The starting nanobody covered a small patch on a helix-turn-helix transcriptional regulator from Actinomycetes, where two helices and their adjoining loops brought hydrophobic side chains, exposed backbone and charged residues together.

Target: MTDQTREPAPRERRLPPRAAPNAGLPDWPHGTSDDPAAEKVRRLAVRLAEVMAERGLSARAAAKLAGIGIGTVQVIQHGDRWPDTRAVARLEVALDTALWPGHPPTD

Starting nanobody: QVQLVESGGGLVQAGDSLRLSCAASGRISSFFIMAWFRQAPGKEREFVAAIIISIDYEYYADSVRGRFTISKDNAKNTVNLRMNSLKSEDTAIYYCAAKKSRRGIRLARLDSYAYWGQGTQVTVSS

Backbone model:
Amino acid sequence: MTDQTREPAPRERRLPPRAAPNAGLPDWPHGTSDDPAAEKVRRLAVRLAEVMAERGLSARAAAKLAGIGIGTVQVIQHGDRWPDTRAVARLEVALDTALWPGHPPTD
Amino acid sequence: QVQLVESGGGLVQAGDSLRLSCAASGRISSFFIMAWFRQAPGKEREFVAAIIISIDYEYYADSVRGRFTISKDNAKNTVNLRMNSLKSEDTAIYYCAAKKSRRGIRLARLDSYAYWGQGTQVTVSS
């Protein structure tokens, strides 16, 4: 279980910073992510963009309807941070539609 | 019973401005979306502009963007359409429409709106 204490032990390697959902996807949200969690966020971003375009809603309007900050919507649009689940839930309720992709995915 | 009544239509010359008003029998804050549609002779009723009341979000058909302004006036309990730089192509009956339900946000679709006024004629002559 525990490895043997070493002297001097190699110092514990610091894990690389956690990559954003858009890592490796320069044209977010287009393409496909190799990371399964990032791929879920990418599908969320695609779906949100489709709903907003269909309804004629700006990011500002969607944010106001959902009671969240515009930056929270932009996180999904740009993929530069991981969105929080409350924000996604509020968007789904306000827009009255599913946004988070199901599992297993359906195309 | 909800009633919507349009006013402000009339005969104007091309290049003129006109302001339409839509009065509601109940408070406009009770609606989710209010909109203007228009119908020219021989054509289908088409979307002009909408406002999401609670957030003052305005949405326009491409043909009127930059020329028309939709706004609400809480004091007068109206939704208004200011129409600038009118063209003969703007000649139509203009209808006020409203939606109370928070479900199904389709700003430009006729079937999104449950409440309709009787319309007001706008005629633009050259």
């Amino acid at each position: 279980m525990t490895d043997q204490t070493r002297e001097p032990a190699p110092r514990e390697r610091r894990l690389p910073p956690r990559a954003a959902p858009n890592a490796g996807l320069p044209d977010w949200p287009h393409g496909t992510s190799d990371d399964p969690a990032a791929e879920k966020v990418r599908r969320l971003a695609v779906r949100l963009a489709e709903v907003m375009a269909e309804r004629g809603l700006s990011a500002r309007a969607a944010a106001k309807l959902a009671g969240i900050g515009i930056g929270t919507v932009q996180v999904i649009q740009h993929g530069d941070r991981w969105p929080d689940t409350r924000a996604v839930a509020r968007l789904e309720v306000a827009l009255d539609t599913a946004l988070w992709p199901g599992h297993p995915p359906t195309d | 019973q909800v009633q919507l009544v349009e006013s402000g239509g009339g005969l104007v010359q091309a290049g003129d401005s006109l302001r339409l008003s839509c009065a509601a029998s109940g408070r406009i804050s009770s609606f989710f979306i209010m909109a203007w549609f228009r119908q020219a002779p021989g054509k289908e009723r088409e979307f002009v502009a909408a406002i999401i009341i609670s957030i003052d979000y305005e949405y326009y058909a491409d043909s009127v963007r930059g020329r028309f302004t939709i706004s609400k006036d809480n004091a007068k309990n109206t939704v208004n359409l200011r129409m600038n730089s009118l063209k003969s192509e703007d000649t139509a009956i203009y209808y006020c429409a409203a939606k109370k339900s928070r479900r199904g946000i389709r700003l430009a679709r006729l079937d999104s709106y449950a409440y309709w006024g009787q319309g007001t004629q706008v005629t633009v002559s050259s």

Numbering runs sequentially along each chain, not by an antibody scheme. All structures and binding effects were computed, not measured.

## Trial 1: positions 55 and 57

I to H at position 55 with Y to F at position 57 seemed to hurt predicted binding. In CDR2, the binder's I55 had rested against target A61, K64 and L65, while its Y57 hydrogen-bonded to the backbone of target G56 and S58. The variant could not be placed reliably, perhaps because histidine is more polar and phenylalanine lacks the hydroxyl.

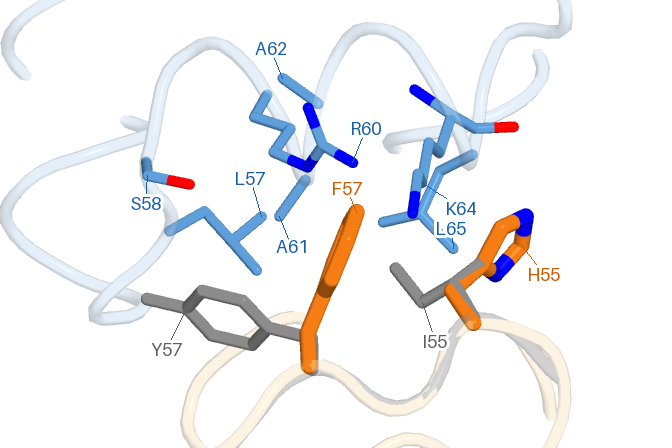
Y57F and I55H laid onto the earlier pose near target S58, A61 and L65, with old side chains gray, new ones orange and target residues blue. Each close-up shows one of several predicted models, with close polar atoms joined by dashes; the text follows the consensus of the predictions, so the two can differ.

## Trial 2: positions 57 and 103

With Y to F at position 57 and R to T at position 103, the interface was predicted to bind worse. Besides removing the tyrosine hydroxyl, this took away the charge behind the binder's R103 salt bridge to target D96. No dependable pose emerged to separate the effects.

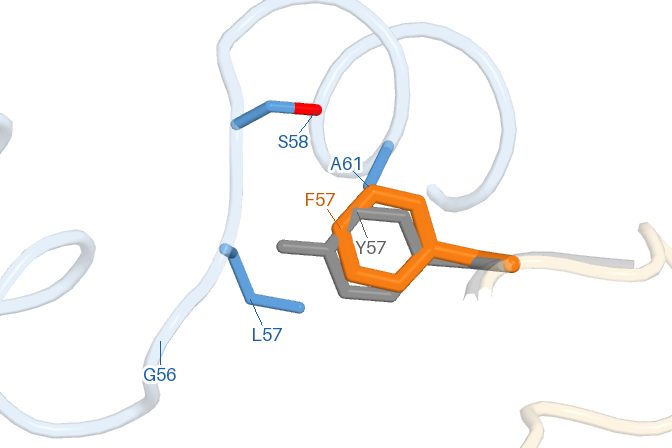
Y57F overlaid on the earlier pose, beside target G56, L57, S58 and A61.

## Trial 3: positions 105 and 106

I to Q at position 105 plus R to Q at position 106 was a predicted loss for binding. In CDR3, the binder's I105 had lain against target R55 and L95, and its R106 had paired with target E54. The pose became uncertain, and glutamine plausibly offered too little hydrophobic surface.

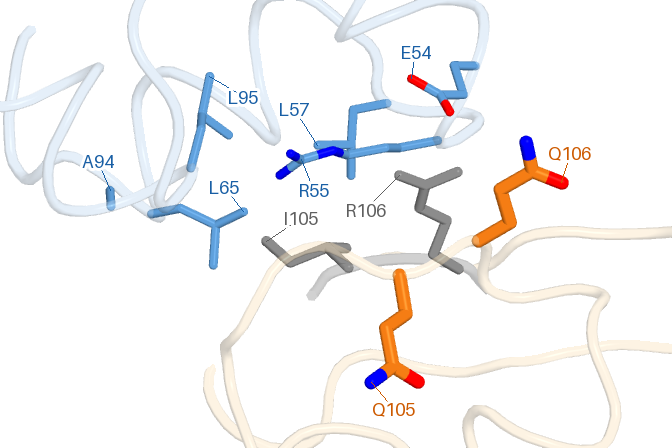
I105Q and R106Q on the earlier pose, near target E54, R55 and L95.

## Trial 4: positions 57 and 103

The modelled grip loosened with Y to D at position 57 and R to G at position 103, leaving no trustworthy pose. Aspartate replaced a ring that had covered target L57 and A61 with a charge poorly suited to them, and glycine could not pair with target D96.

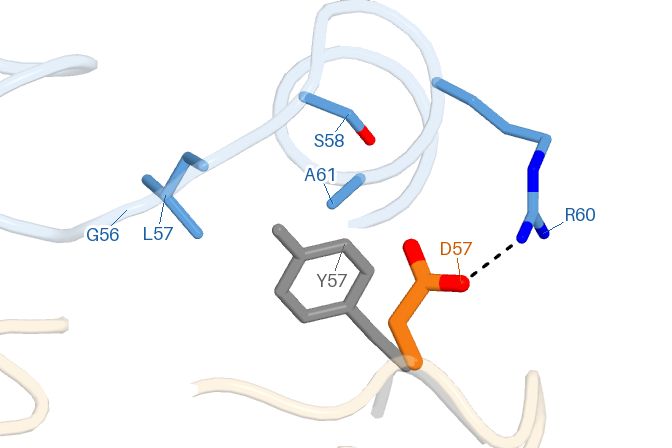
Y57D beside target G56, L57, S58 and A61.

## Trial 5: positions 105 and 114

I to F at position 105 with A to S at position 114 appeared highly favorable to predicted binding, and both were carried forward. The binder's F105 kept contact with target R55 and exchanged target L95 for L57. Binder R102 gained a hydrogen bond to the backbone of target A94, and binder L107 bonded backbone to backbone with target R55 and touched G56, while binder R103 drew back from target D96.

Position 114 made no steady contact before or after, so the larger ring probably reseated CDR3, though it was not tested alone.

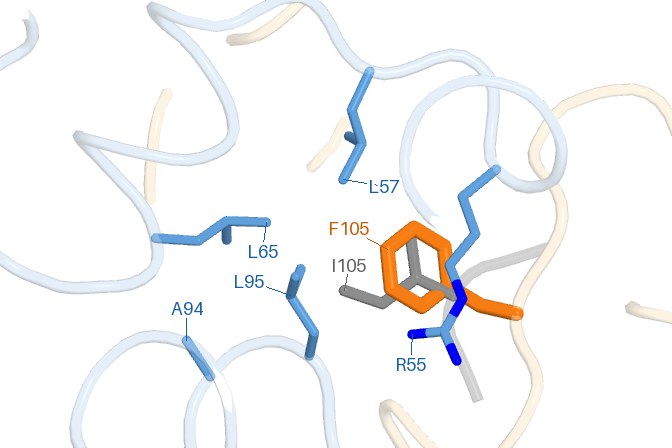
I105F among target R55, L57, L65, A94 and L95.

## Trial 6: positions 55, 57, 59 and 107

After I to R at position 55, Y to G at position 57, Y to F at position 59 and L to Y at position 107, much predicted affinity was lost. No reliable pose remained. Arginine brought like charge toward target K64, glycine removed the ring over target L57 and A61, and the other mutations altered contacts at target G56; any could have contributed.

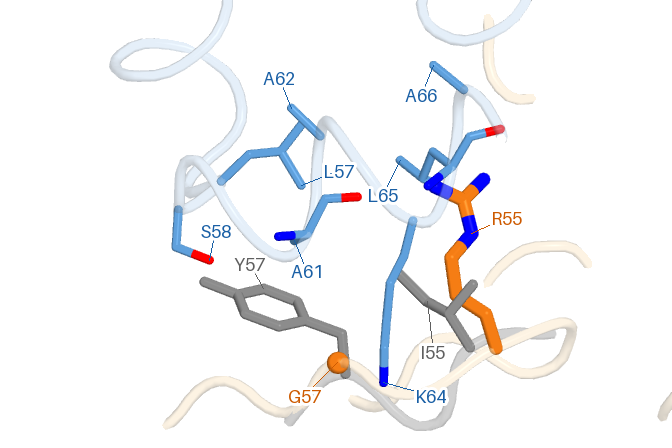
I55R and Y57G superimposed on the earlier pose, near target L57, A61, K64 and L65.

## Trial 7: positions 57 and 100

Y to H at position 57 with K to R at position 100 seemed to hurt predicted binding badly. The binder's Y57 had bonded to the target's backbone, whereas its K100 had no steady contact. Both replacements were fairly conservative, and without a dependable pose the cause stayed unclear.

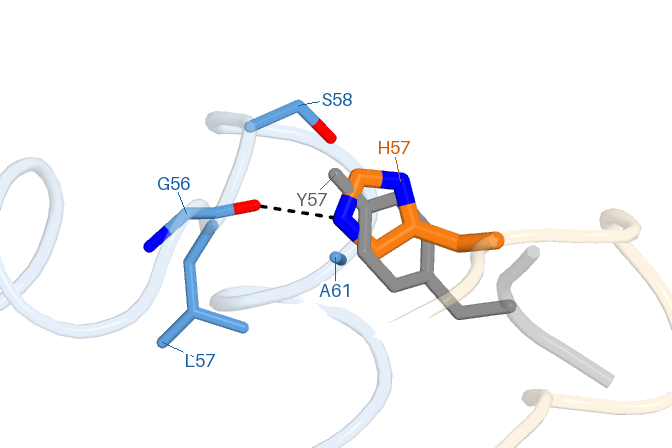
Y57H next to target G56, L57, S58 and A61.

## Trial 8: positions 99, 102, 108 and 111

With K to I at position 99, R to V at position 102, A to S at position 108 and D to E at position 111, the interface was computed to bind worse. The binder's V102 touched target D96 but lost arginine's hydrogen bond to the backbone of target A94. That was the likeliest cause, since the other positions had no lasting target contact.

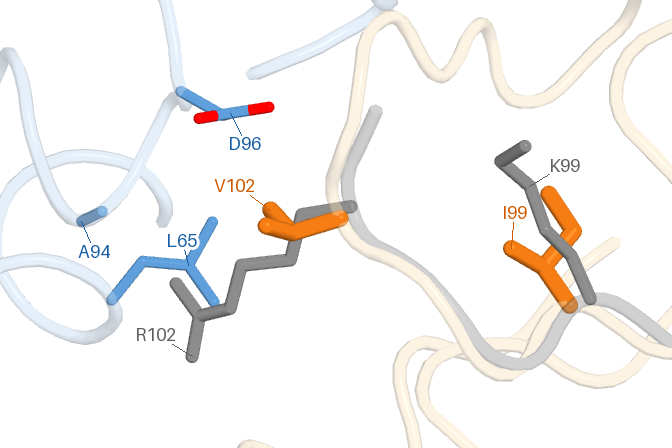
R102V and K99I, with target L65, A94 and D96.

## Trial 9: positions 54, 105, 106 and 107

S to L at position 54, F to Y at position 105, R to Y at position 106 and L to Y at position 107 were together a large predicted loss. The binder's Y105 no longer reached target L57, its Y106 touched target E54 without a salt bridge, and its Y107 lost the backbone bond to target R55. Binder L54 made no steady contact. Binder Y59 gained a bond to that backbone, but consecutive tyrosines may have been too bulky for the loop.

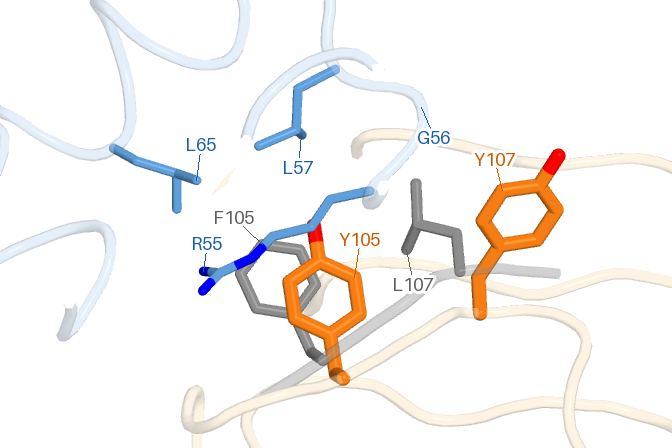
F105Y and L107Y near target R55, G56 and L57.

## Trial 10: positions 105 and 107

With F to Y at position 105 and L to A at position 107, the modelled grip neither tightened nor loosened appreciably, and the mutations were not kept. The binder's Y105 again missed target L57, its A107 had no steady contact, and its F32 left target L65. New contacts from binder Y59 to target R55 and binder R102 to target D96 may have compensated. Y105 alone therefore seemed unlikely to explain trial 9.

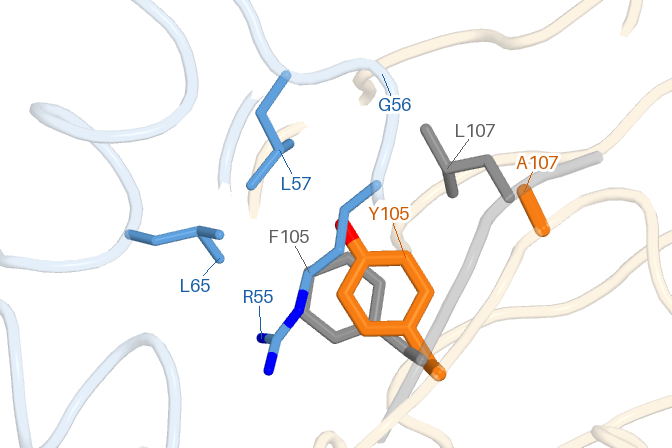
F105Y and L107A alongside target R55, G56, L57 and L65.

## Trial 11: positions 52, 57, 103 and 106

I to M at position 52, Y to Q at position 57, R to N at position 103 and R to Y at position 106 appeared very unfavorable to predicted binding. The pose was unresolved. Flexible side chains had replaced the binder's I52 against target L65 and its ring over target A61, and the charge facing target E54 was gone. Binder R103 had only grazed target D96.

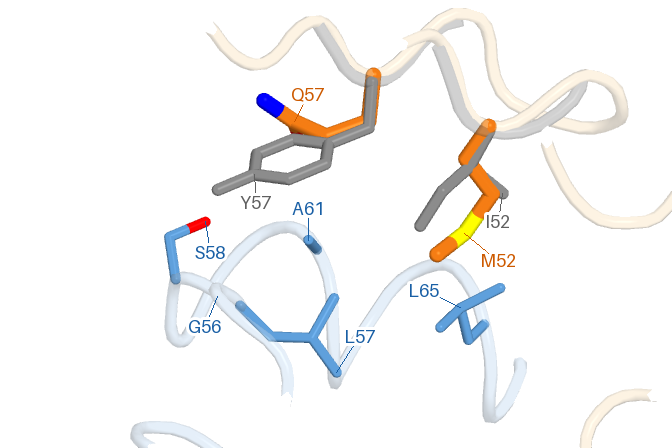
Y57Q and I52M on the earlier pose, near target L57, A61 and L65.

## Trial 12: positions 32, 57, 103 and 107

F to H at position 32, Y to V at position 57, R to D at position 103 and L to F at position 107 cost much predicted affinity, with no credible pose. Histidine made the CDR1 contact with target L65 more polar, valine offered no side-chain hydrogen bond, aspartate put like charge near target D96, and phenylalanine added bulk by target G56. Their shares could not be separated.

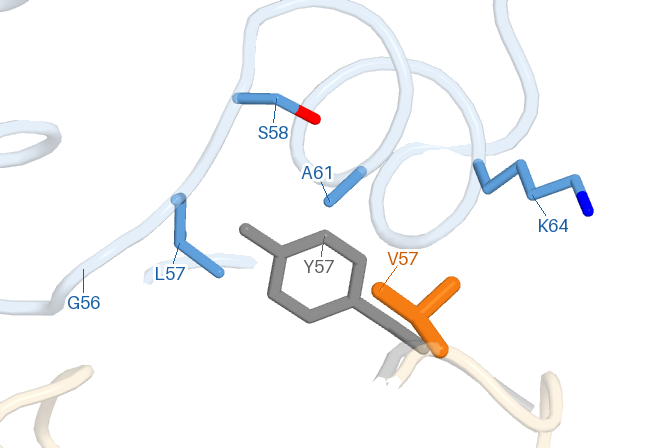
Y57V overlaid on the earlier pose, by target G56, L57, S58 and A61.

## Trial 13: positions 33, 54, 102 and 106

I to A at position 33, S to I at position 54, R to K at position 102 and R to V at position 106 seemed not to matter for predicted binding and were left behind. The binder's K102 bonded to the backbone of target V93 and A94, apparently filling arginine's role. Its V106 leaned on target E54, suggesting that the salt bridge was dispensable. Binder I54 only brushed target L65, and binder A33 made no steady contact.

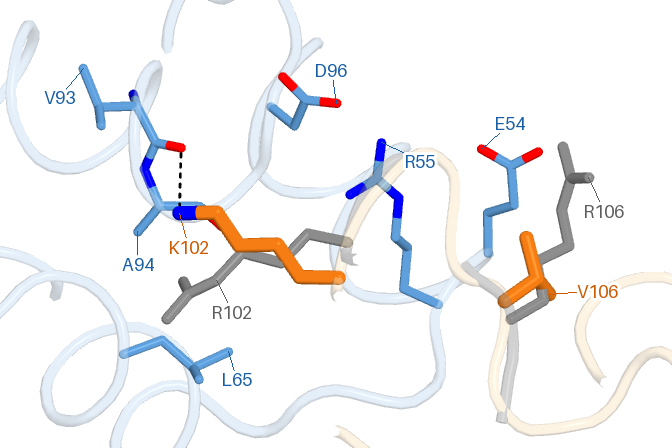
R102K and R106V near target E54, V93 and A94.

## Trial 14: positions 33, 57, 103 and 106

With I to A at position 33, Y to H at position 57, R to V at position 103 and R to I at position 106, the interface was predicted to bind better, and this became the best design so far. The binder's H57 still covered target L57 and A61 and bonded to the backbone of target G56, though no longer S58. Its I106 traded the salt bridge for packing against target E54 and R55, plausibly along their aliphatic stems. Binder V103 only skimmed target D96, A33 stayed out of steady contact, and L107 left target G56.

No mutation could be credited alone. Given trial 7, the effect of H57 apparently depended on the accompanying changes.

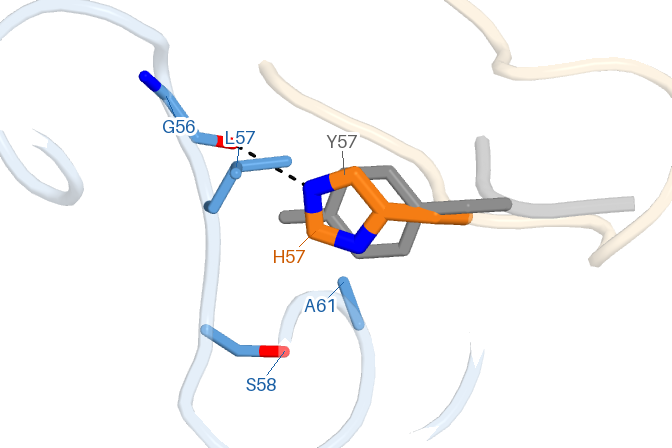
Y57H with target G56, L57, S58 and A61.

## Trial 15: positions 32 and 102

F to V at position 32 plus R to N at position 102 was a heavy predicted loss, without a reliable pose. The binder's F32 had rested on target L65, and its R102 had by now bonded to the backbone of target L65 and A94. The shorter replacements may have fallen out of reach.

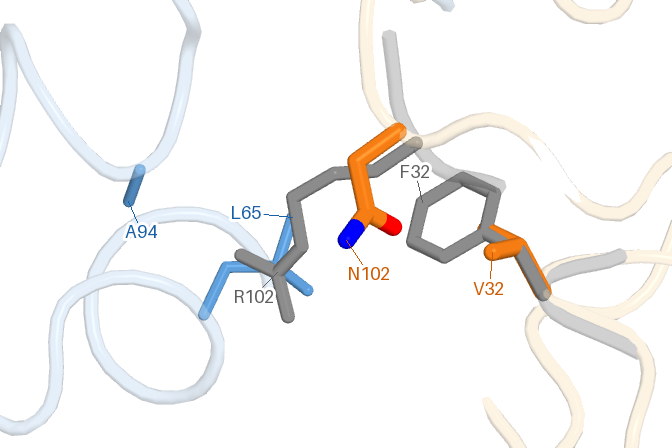
R102N and F32V laid onto the earlier pose, near target L65 and A94.

## Trial 16: positions 52 and 105

The modelled grip loosened sharply with I to L at position 52 and F to I at position 105, and the pose became uncertain. Restoring isoleucine removed the ring against target R55 and L57, consistent with trial 5, although leucine's different branching may also have disturbed the contact with target L65.

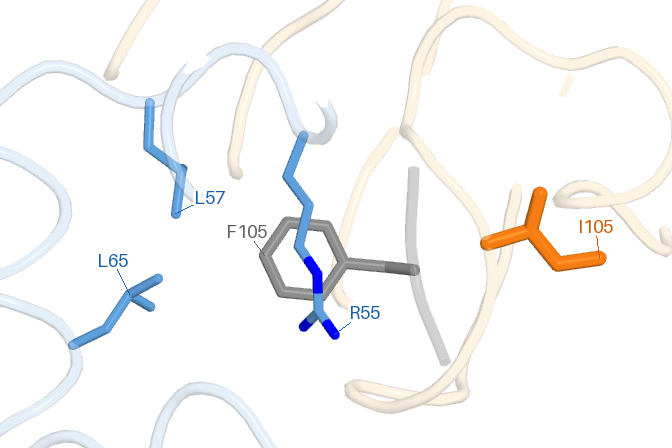
F105I on the earlier pose, beside target R55, L57 and L65.

## Trial 17: positions 52 and 107

I to D at position 52 with L to I at position 107 appeared strongly unfavorable to predicted binding, leaving no dependable pose. Aspartate put a charge against hydrophobic target L65, the likelier problem, while isoleucine's branching may have strained the backbone bond to target R55.

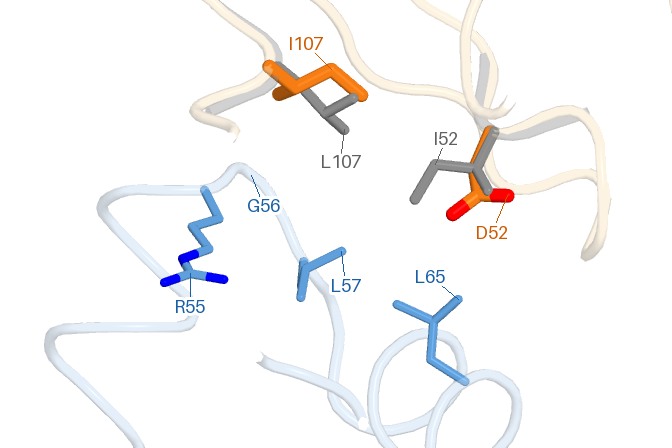
L107I and I52D superimposed on the earlier pose, near target R55, G56 and L65.

## What the target wants

The best design came from trial 14 and combined its mutations with those of trial 5. It was predicted to bind far better than the start, with moderate confidence in the interface.

Final nanobody: QVQLVESGGGLVQAGDSLRLSCAASGRISSFFAMAWFRQAPGKEREFVAAIIISIDHEYYADSVRGRFTISKDNAKNTVNLRMNSLKSEDTAIYYCAAKKSRVGFILARLDSYSYWGQGTQVTVSS

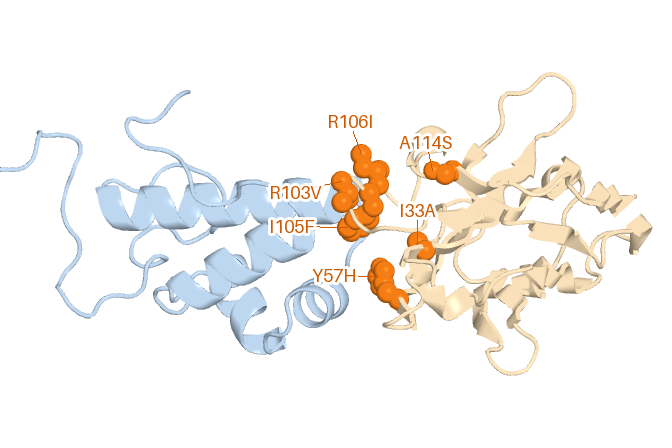
The final complex, with the target pale blue, the binder pale orange and side chains that differ from the start as orange spheres.

The predictions favored hydrophobic binder residues F32, I52 and I55 around target L65, and a ring able to hydrogen-bond at binder position 57, with Y59 beside target G56. In CDR3 they favored a long basic side chain at 102 reaching the backbone of target A94, phenylalanine at 105 against target R55 and L57, a branched hydrophobe at 106, and L107 bonding through its backbone to target R55. The starting salt bridges were expendable.

Mainly on evidence from combined mutations, the predictions argued against polar or charged residues facing target L65, losing the ring or its hydrogen bond at binder position 57, shortening position 102 to valine or asparagine, and crowding positions 106 and 107 with aromatics.